Q: Let's start with the two chains. The target is a phage-derived Gp49-like protein from Flavobacterium, possibly just one domain of it.
Target sequence: MEVKFAKQVGEFLQKVDLKHRIKIIENIELATNNINSNLLKKLTNEIWEFRTRIQGIHYRILCFWDKRDKENTIIFCSNGFIKKTNKTPLNEITKANKIHTEYFT
Starting binder, a nanobody: QVQLAESGGGLVQPGGSLRLSCSASGGNIFLVLMGWYRQAPGKQRELVASIMALVDDLTNYADSVKGRFTISRDNVEKRVYLEMNNLKPEDTAVYYCNAISSDGDYWGQGTQVTVSS

In silico complex, binder last:
Amino acid sequence: MEVKFAKQVGEFLQKVDLKHRIKIIENIELATNNINSNLLKKLTNEIWEFRTRIQGIHYRILCFWDKRDKENTIIFCSNGFIKKTNKTPLNEITKANKIHTEYFT
Amino acid sequence: QVQLAESGGGLVQPGGSLRLSCSASGGNIFLVLMGWYRQAPGKQRELVASIMALVDDLTNYADSVKGRFTISRDNVEKRVYLEMNNLKPEDTAVYYCNAISSDGDYWGQGTQVTVSS
């Protein structure tokens, strides 16, 4: 299993405080080792989110699975944001869906 | 308990090249951020380069080494490398390997790099 990142996720992470960035990356690693964790949740049929909470800030990274290679499943991270409400913003889900469509076209 | 070991330091002429290596051993801790610091006599320790796990494009370099030094990491072997090209006398320092996780901040013993004619 590999985790891959769209360029905009790298750019988002560069703007995040270093302590928070370290925790986000650790949580991604933990979630990929334990799929049933609270750190990776399904949002739609295709879109999932990595979750990190630190110092009252709720970080989200949207992703999707690529299982076309039986020997190497990929999790592709499409976009990242700070969640300010109880629901994942529709515009962020729309971005992730667009990237998902482009990835598989 | 994580231990970091540096190698590859030495004496080199100006314009020369060196490759530093750092290996991590002990413990079963995911090392999120790895990098190199240096300390010249009478100066404070400064960041040279760092590289984040999982996101290979997430590197950071001191302005004084940009374009001359390249950091890379081998996640399988738990190693970090610093390729130093076009070395200058001002690069003379003890170079320390550093690794950070949420559980701790780890340092190697240091390796001397001397750039002198």
Where on the target does the binder sit?

A: Mostly on helical residues: the target's G10, L13, Q14, L18, R21, I22, K23, I25, E26, I28 and E29, with F5 joining from a strand. So the surface is greasy, with charged and polar residues mixed in. The binder covers it with all three CDR loops. Residues are numbered sequentially along each chain, not by an antibody scheme. Structures and outcomes alike are computed, not measured: the effect of each sequence change is inferred from how a structure prediction model rates the interface.

Q: Trial 1 is L54T. In the binder's CDR2, L54 packs against the target's F5, I25 and I28. Say we engineered L54T into the binder. Gain, loss, or no real change in predicted binding?

A: Loss, by prediction, so the starting design remains the incumbent. T54 makes only marginal contact with the target's V3 and E29, and the binder's F30 no longer packs on the target's E26. The likely reason is that threonine is smaller and more polar than leucine, a poor trade among greasy neighbors.

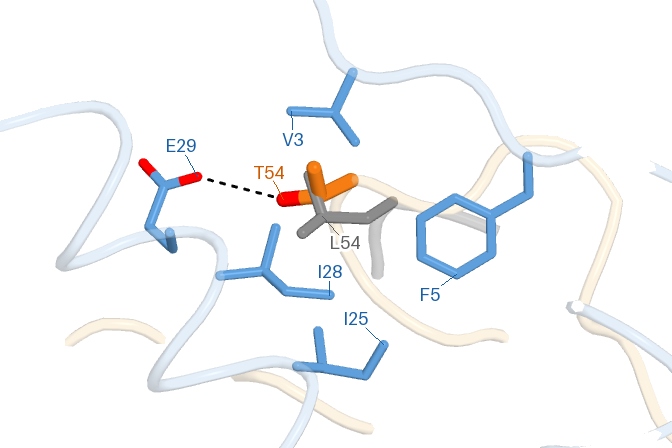
Close-up of L54T with the target's V3, F5, I25, I28 and E29; the old side chain is gray, the new one orange and the target's residues blue. The close-ups each come from a single predicted structure, whose polar contacts are dashed; the description keeps to bonds found in a majority of the models.

Q: Trial 2 is V32A, in CDR1. The binder's V32 lies against the target's I22, I25 and E26. How would binding to the target shift if the binder took on V32A?

A: It would probably strengthen, and by a large margin, so V32A is carried forward in a new incumbent. A32 still packs on the target's I22 and I25 but no longer on E26, while the neighboring L33 of the binder picks up I22. Presumably the smaller side chain simply fits this spot better.

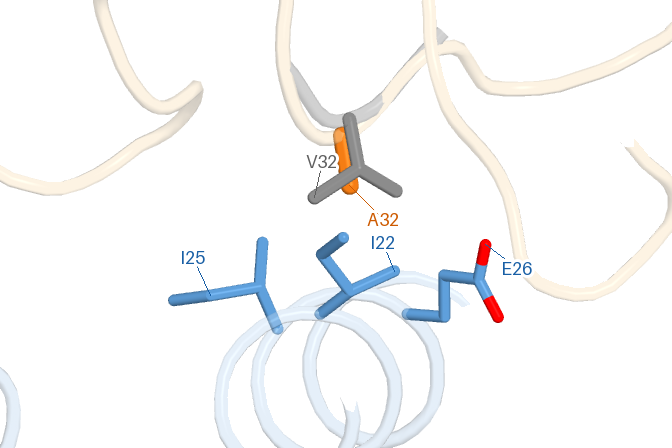
Close-up of V32A with the target's I22, I25 and E26.

Q: Trial 3 is F30Y, also in CDR1. The binder's F30 packs on the target's I25, E26 and E29. Does F30Y sacrifice binding strength?

A: Yes, some predicted strength is sacrificed, and the incumbent stands. Y30 keeps the target's E26 and E29 but loses I25. Tyrosine's added hydroxyl makes the ring more polar, which may suit a greasy contact less well.

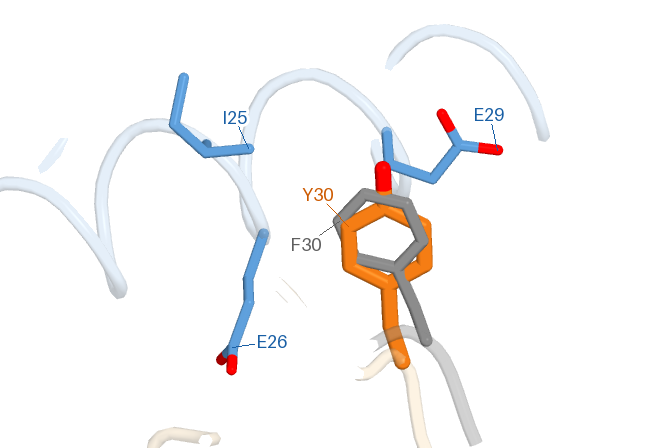
Close-up of F30Y with the target's I25, E26 and E29.

Q: Trial 4 goes back to position 54 with L54I. The binder's L54 still packs on the target's F5, I25 and I28. For a report, in short: what is the expected effect of L54I on binding?

A: Expected to diminish binding, so the incumbent keeps L54. I54 touches the same three target residues, and the binder's L58 even gains contact with the target's G10. The contacts therefore don't explain the drop. Leucine and isoleucine are equally greasy but differ in shape, and that may be what matters.

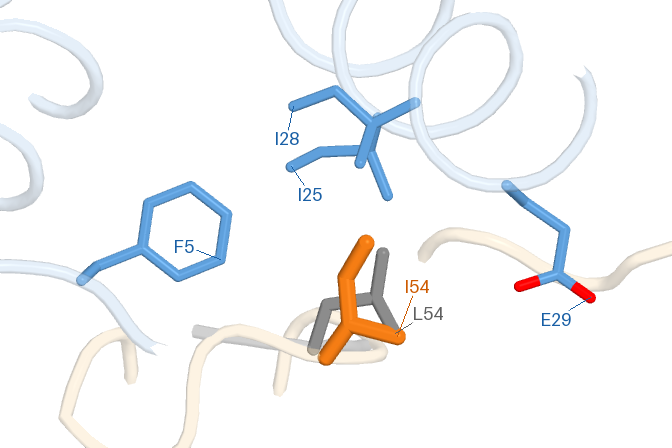
Close-up of L54I with the target's F5, I25, I28 and E29.

Q: Trial 5 combines three mutations: L33R in CDR1, and A53S and V55I in CDR2. In the incumbent, the binder's L33 packs on the target's L18 and I22, A53 only grazes I25, and V55 packs on F5. Say we engineered all three into the binder. Gain, loss, or no real change in predicted binding?

A: Loss is the prediction, and none of the three is carried forward. R33 still lies against the target's L18 and I22, S53 still grazes I25, and I55 adds I25 to its contact with F5. Placing a charged arginine against two greasy residues is a plausible cost, but this trial can't separate the three mutations.

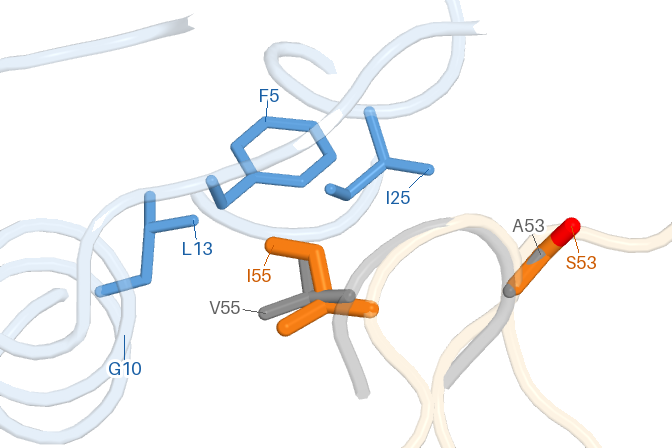
Close-up of V55I and A53S with the target's F5, G10, L13 and I25.

Q: Trial 6 is L58R, at the far end of CDR2, where the binder's L58 packs on the target's Q14. How would binding to the target shift if the binder took on L58R?

A: It would likely weaken, and severely, so the incumbent is unchanged. R58 does form a hydrogen bond to the target's Q14, but the binder's L33 loses its contact with I22. The inference is that one polar bond doesn't repay swapping a greasy side chain for a charged one here.

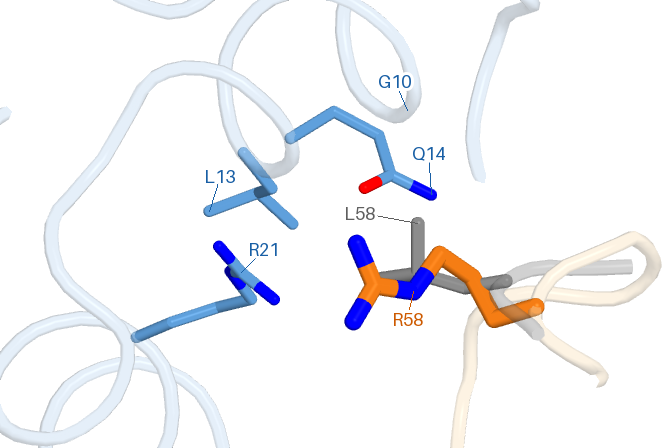
Close-up of L58R with the target's G10, L13, Q14 and R21.

Q: Trial 7 moves to CDR3 with S101L. The binder's S101 sits at the margin of contact with the target's I22 and E26. Does S101L sacrifice binding strength?

A: Yes, a great deal of it, according to the prediction, and the incumbent stays. The model can't place L101 reliably, so there are no new contacts to interpret. A bulky leucine may be too large for a spot that serine fills lightly.

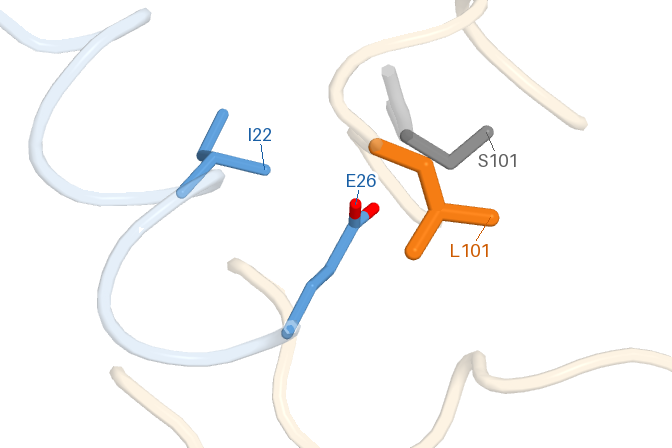
Close-up of S101L with the target's I22 and E26.

Q: Trial 8 changes one residue in each CDR: A32R, M52V and I100A. In the incumbent, the binder's A32 packs on the target's I22 and I25, M52 on R21 and I25, and I100 on I22. In short, what is the expected effect of this trio on binding?

A: Expected to diminish binding greatly, so all three are dropped. None of the new side chains has a dependable modelled position. Between them the mutations bring in a charge and trim two greasy side chains, but which one does the damage can't be told from this trial.

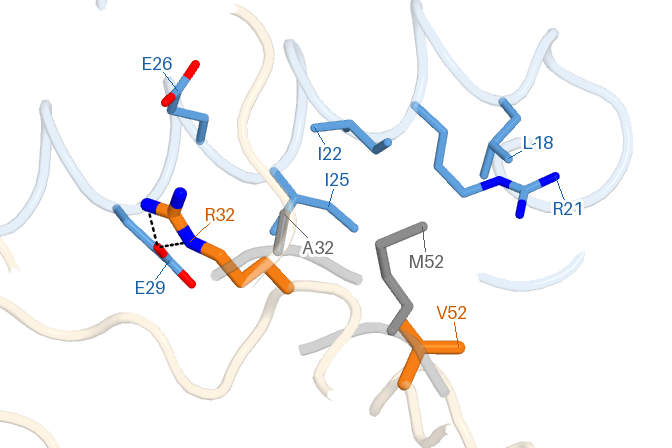
Close-up of A32R and M52V with the target's L18, R21, I22, I25, E26 and E29.

Q: Trial 9 is F30I, another replacement for the CDR1 phenylalanine that packs on the target's I25, E26 and E29. Say we engineered F30I into the binder. Gain, loss, or no real change in predicted binding?

A: Loss again, as predicted, and F30 stays in the incumbent. I30 keeps the target's E26 and E29 and reaches L30, but gives up I25. Isoleucine is greasy yet lacks an aromatic ring, and the ring's broad surface is probably what is missed.

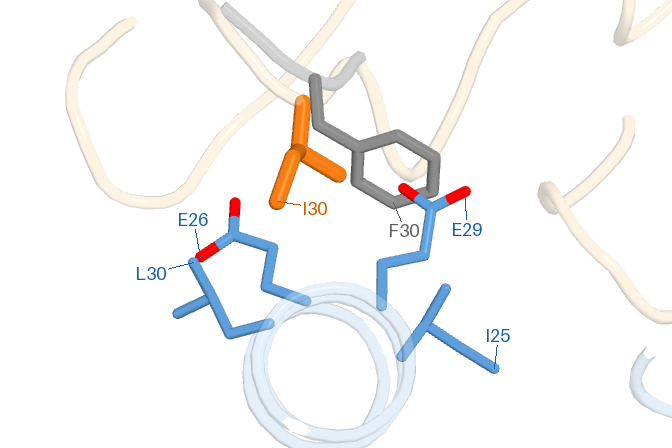
Close-up of F30I with the target's I25, E26, E29 and L30.

Q: Trial 10 is S102Y in CDR3. The binder's S102 makes two hydrogen bonds to the target's E26, one from its backbone and one from its side chain. How would binding to the target shift if the binder took on S102Y?

A: It would likely weaken, so the incumbent holds. Y102 keeps the backbone bond to the target's E26 and packs on K19, K23 and I54, but the side-chain bond is gone. The extra packing apparently doesn't make up for that loss.

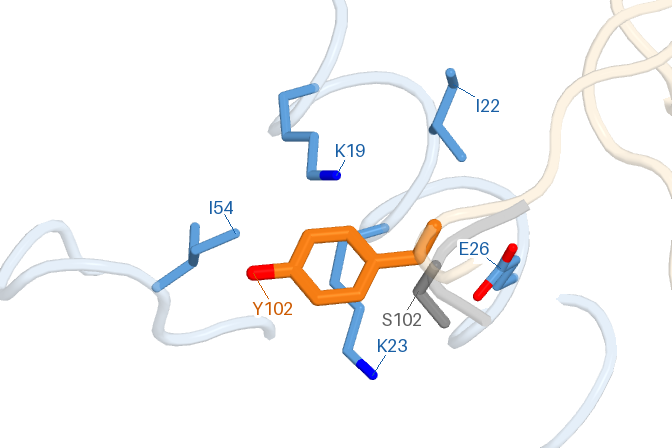
Close-up of S102Y with the target's K19, I22, K23, E26 and I54.

Q: Trial 11 brings L58I, T59V and I100H together. The binder's L58 packs on the target's Q14, T59 only grazes Q14, and I100 packs on I22. Does this set sacrifice binding strength?

A: Yes, the prediction is that strength is sacrificed, and none of the set is kept. I58 still packs on the target's Q14 and H100 on I22, while V59 has no steady contact. So little changes that the contacts don't explain the drop, and the blame can't be assigned to one mutation.

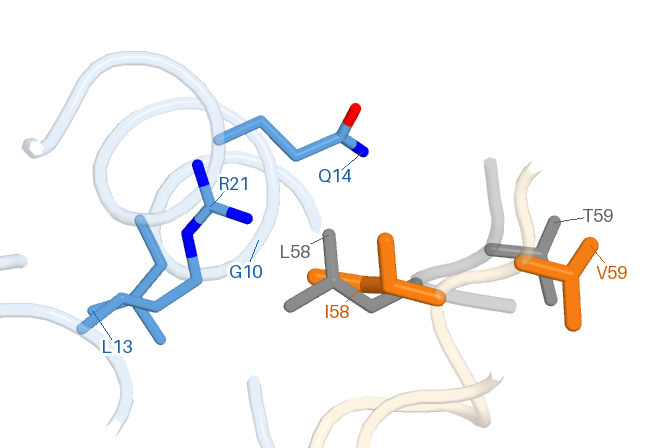
Close-up of L58I and T59V with the target's G10, L13, Q14 and R21.

Q: Trial 12 is L33Y in CDR1. The binder's L33 packs on the target's L18 and I22. In short, what is the expected effect of L33Y on binding?

A: Expected to enhance binding, so L33Y joins V32A in a new incumbent. Y33 covers the same two target residues. Elsewhere, the binder's L58 gains G10, and its N60 forms a hydrogen bond to Q14. A likely reason is that tyrosine's larger aromatic side chain covers the greasy pair more fully.

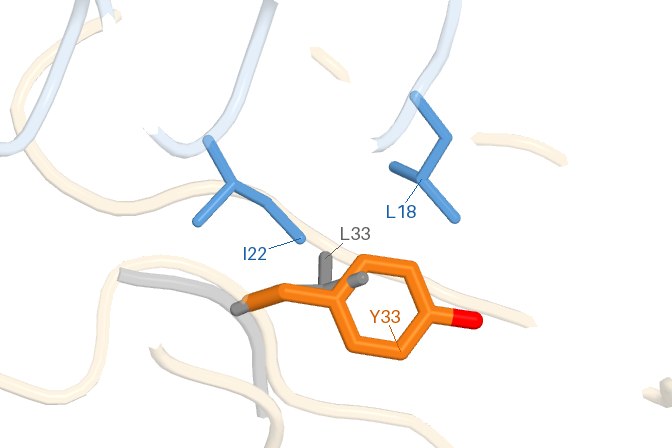
Close-up of L33Y with the target's L18 and I22.

Q: Trial 13 tests F30I again, now with Y33 in place. The binder's F30 still packs on the target's I25, E26 and E29. Say we engineered F30I into this incumbent. Gain, loss, or no real change in predicted binding?

A: A large loss, by prediction, and the incumbent is unchanged. I30 again trades the target's I25 for L30. This time the binder's L58 also loses G10 and L13, and T59 loses a backbone hydrogen bond to Q14. As before, the missing aromatic ring is the likeliest cause.

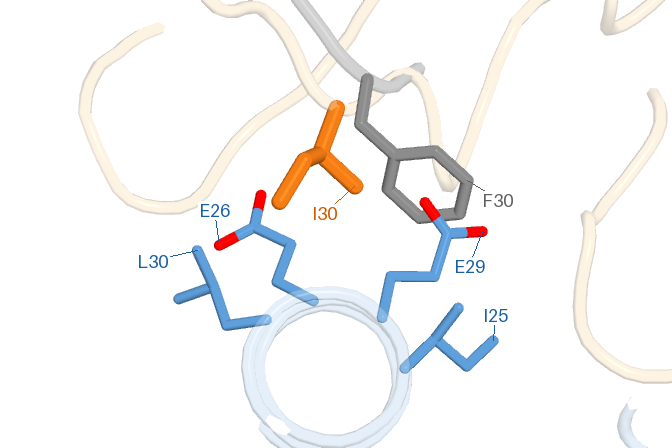
Close-up of F30I, in the background carrying Y33, with the target's I25, E26, E29 and L30.

Q: Trial 14 is L54F in CDR2. In this incumbent the binder's L54 packs on the target's F5, I25, I28 and E29. How would binding to the target shift if the binder took on L54F?

A: It would likely weaken, so L54 stays. F54 keeps the target's F5, I25 and E29 but loses I28. The ring is greasy enough, but its bulk probably fits less well than leucine.

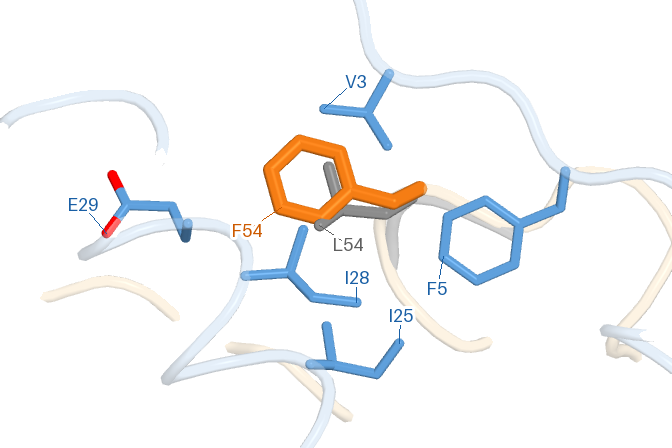
Close-up of L54F with the target's V3, F5, I25, I28 and E29.

Q: Trial 15 takes V55I by itself. The binder's V55, in CDR2, packs on the target's F5. Does V55I sacrifice binding strength?

A: No, strength is predicted to be preserved, with no real change either way. The incumbent therefore keeps V55. I55 packs on the target's F5 just as valine does, which fits a swap between two similar greasy side chains.

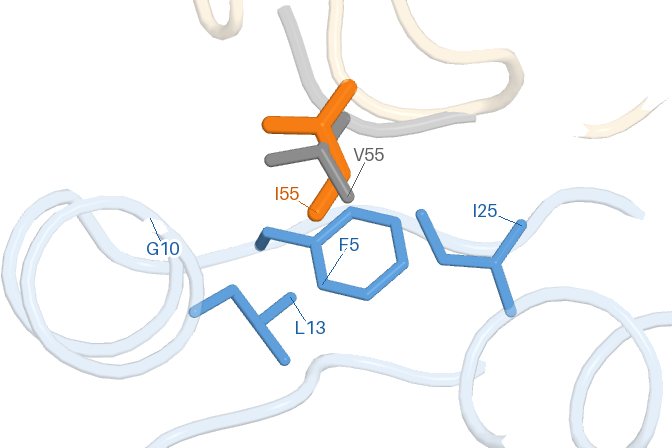
Close-up of V55I with the target's F5, G10, L13 and I25.

Q: Trial 16 is D105S, in CDR3. The binder's D105 has no steady contact with the target. In short, what is the expected effect of D105S on binding?

A: Expected to have no real effect, and the incumbent keeps D105. S105 doesn't contact the target either, so a neutral result is unsurprising.

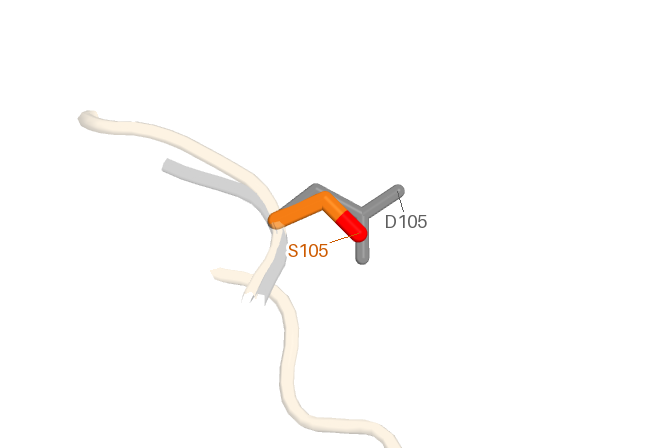
Close-up of D105S, with no target residue close enough to be drawn.

Q: Trial 17 is M52V on its own. The binder's M52, in CDR2, packs on the target's R21, I22 and I25. Say we engineered M52V into the binder. Gain, loss, or no real change in predicted binding?

A: Loss, and a large one by prediction, so M52 stays in the incumbent. V52 holds on to the target's I25 but loses R21 and I22. Valine is shorter than methionine and probably can't cover as much.

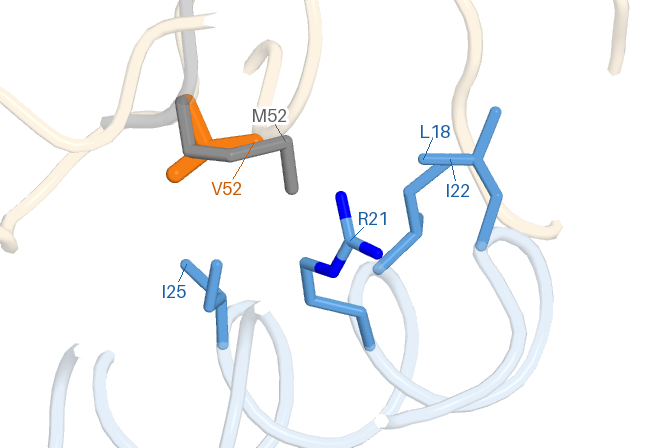
Close-up of M52V with the target's L18, R21, I22 and I25.

Q: Trial 18 combines V55I and D57S in CDR2 with I100R in CDR3. The binder's V55 packs on the target's F5, D57 has no steady contact, and I100 packs on I22. How would binding to the target shift if the binder took on all three?

A: It would probably strengthen, so all three enter a new incumbent. I55 now packs on the target's I25 as well as F5, S57 remains out of contact, and R100 still packs on I22. V55I alone was neutral, so the gain probably needs D57S, I100R or the combination, and the contacts don't settle which.

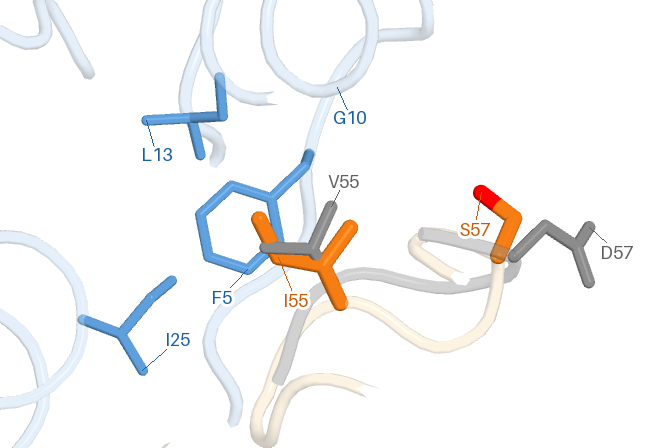
Close-up of V55I and D57S with the target's F5, G10, L13 and I25.

Q: Which design is the overall best, then?

A: The incumbent after trial 18, which carries V32A, L33Y, V55I, D57S and I100R. It is predicted to be far better than the starting design, though whether it really binds is unknown.
Final binder sequence: QVQLAESGGGLVQPGGSLRLSCSASGGNIFLAYMGWYRQAPGKQRELVASIMALIDSLTNYADSVKGRFTISRDNVEKRVYLEMNNLKPEDTAVYYCNARSSDGDYWGQGTQVTVSS

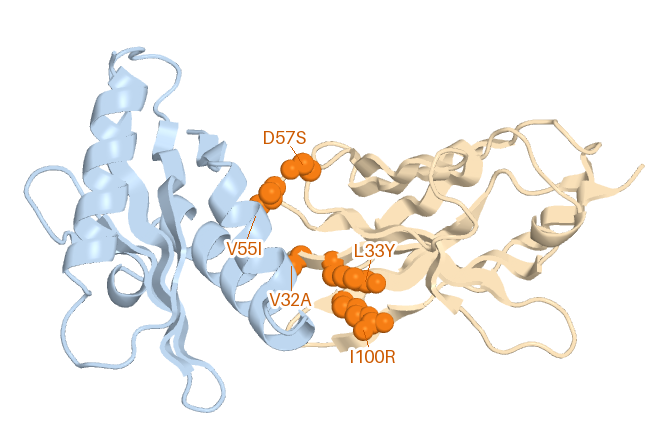
The whole final complex, with the target pale blue, the binder pale orange and the side chains that differ from the start shown as orange spheres.

Q: What does this target want from a binder?

A: The predictions favor a greasy, closely fitted surface with a few well-placed polar contacts. In CDR1, they favor phenylalanine at 30, since tyrosine and isoleucine both lose the target's I25 and rank lower. Position 32 favors small alanine over valine. Position 33 favors tyrosine over leucine, against the target's L18 and I22. Arginine appears at 32 and 33 only in losing combinations, so the case against it there is suggestive, not proven.

In CDR2, methionine at 52 is worth keeping, because valine alone costs a great deal. Leucine at 54 outranks threonine, isoleucine and phenylalanine, so greasiness alone isn't enough and shape seems to count. Position 55 accepts valine or isoleucine against the target's F5. Leucine at 58 should stay greasy: arginine there is heavily penalized, while isoleucine was tried only alongside other mutations.

In CDR3, the predictions favor serine at 102, which bonds to the target's E26 through both backbone and side chain, and they disfavor bulky leucine at 101. Arginine at 100 belongs to the best design, but its own share of the gain is unknown. Position 105, out of contact, tolerates serine. What to avoid, then, is shortening or reshaping the greasy side chains at 30, 52 and 54, putting a charge at 58, or giving up the serine at 102 for extra packing.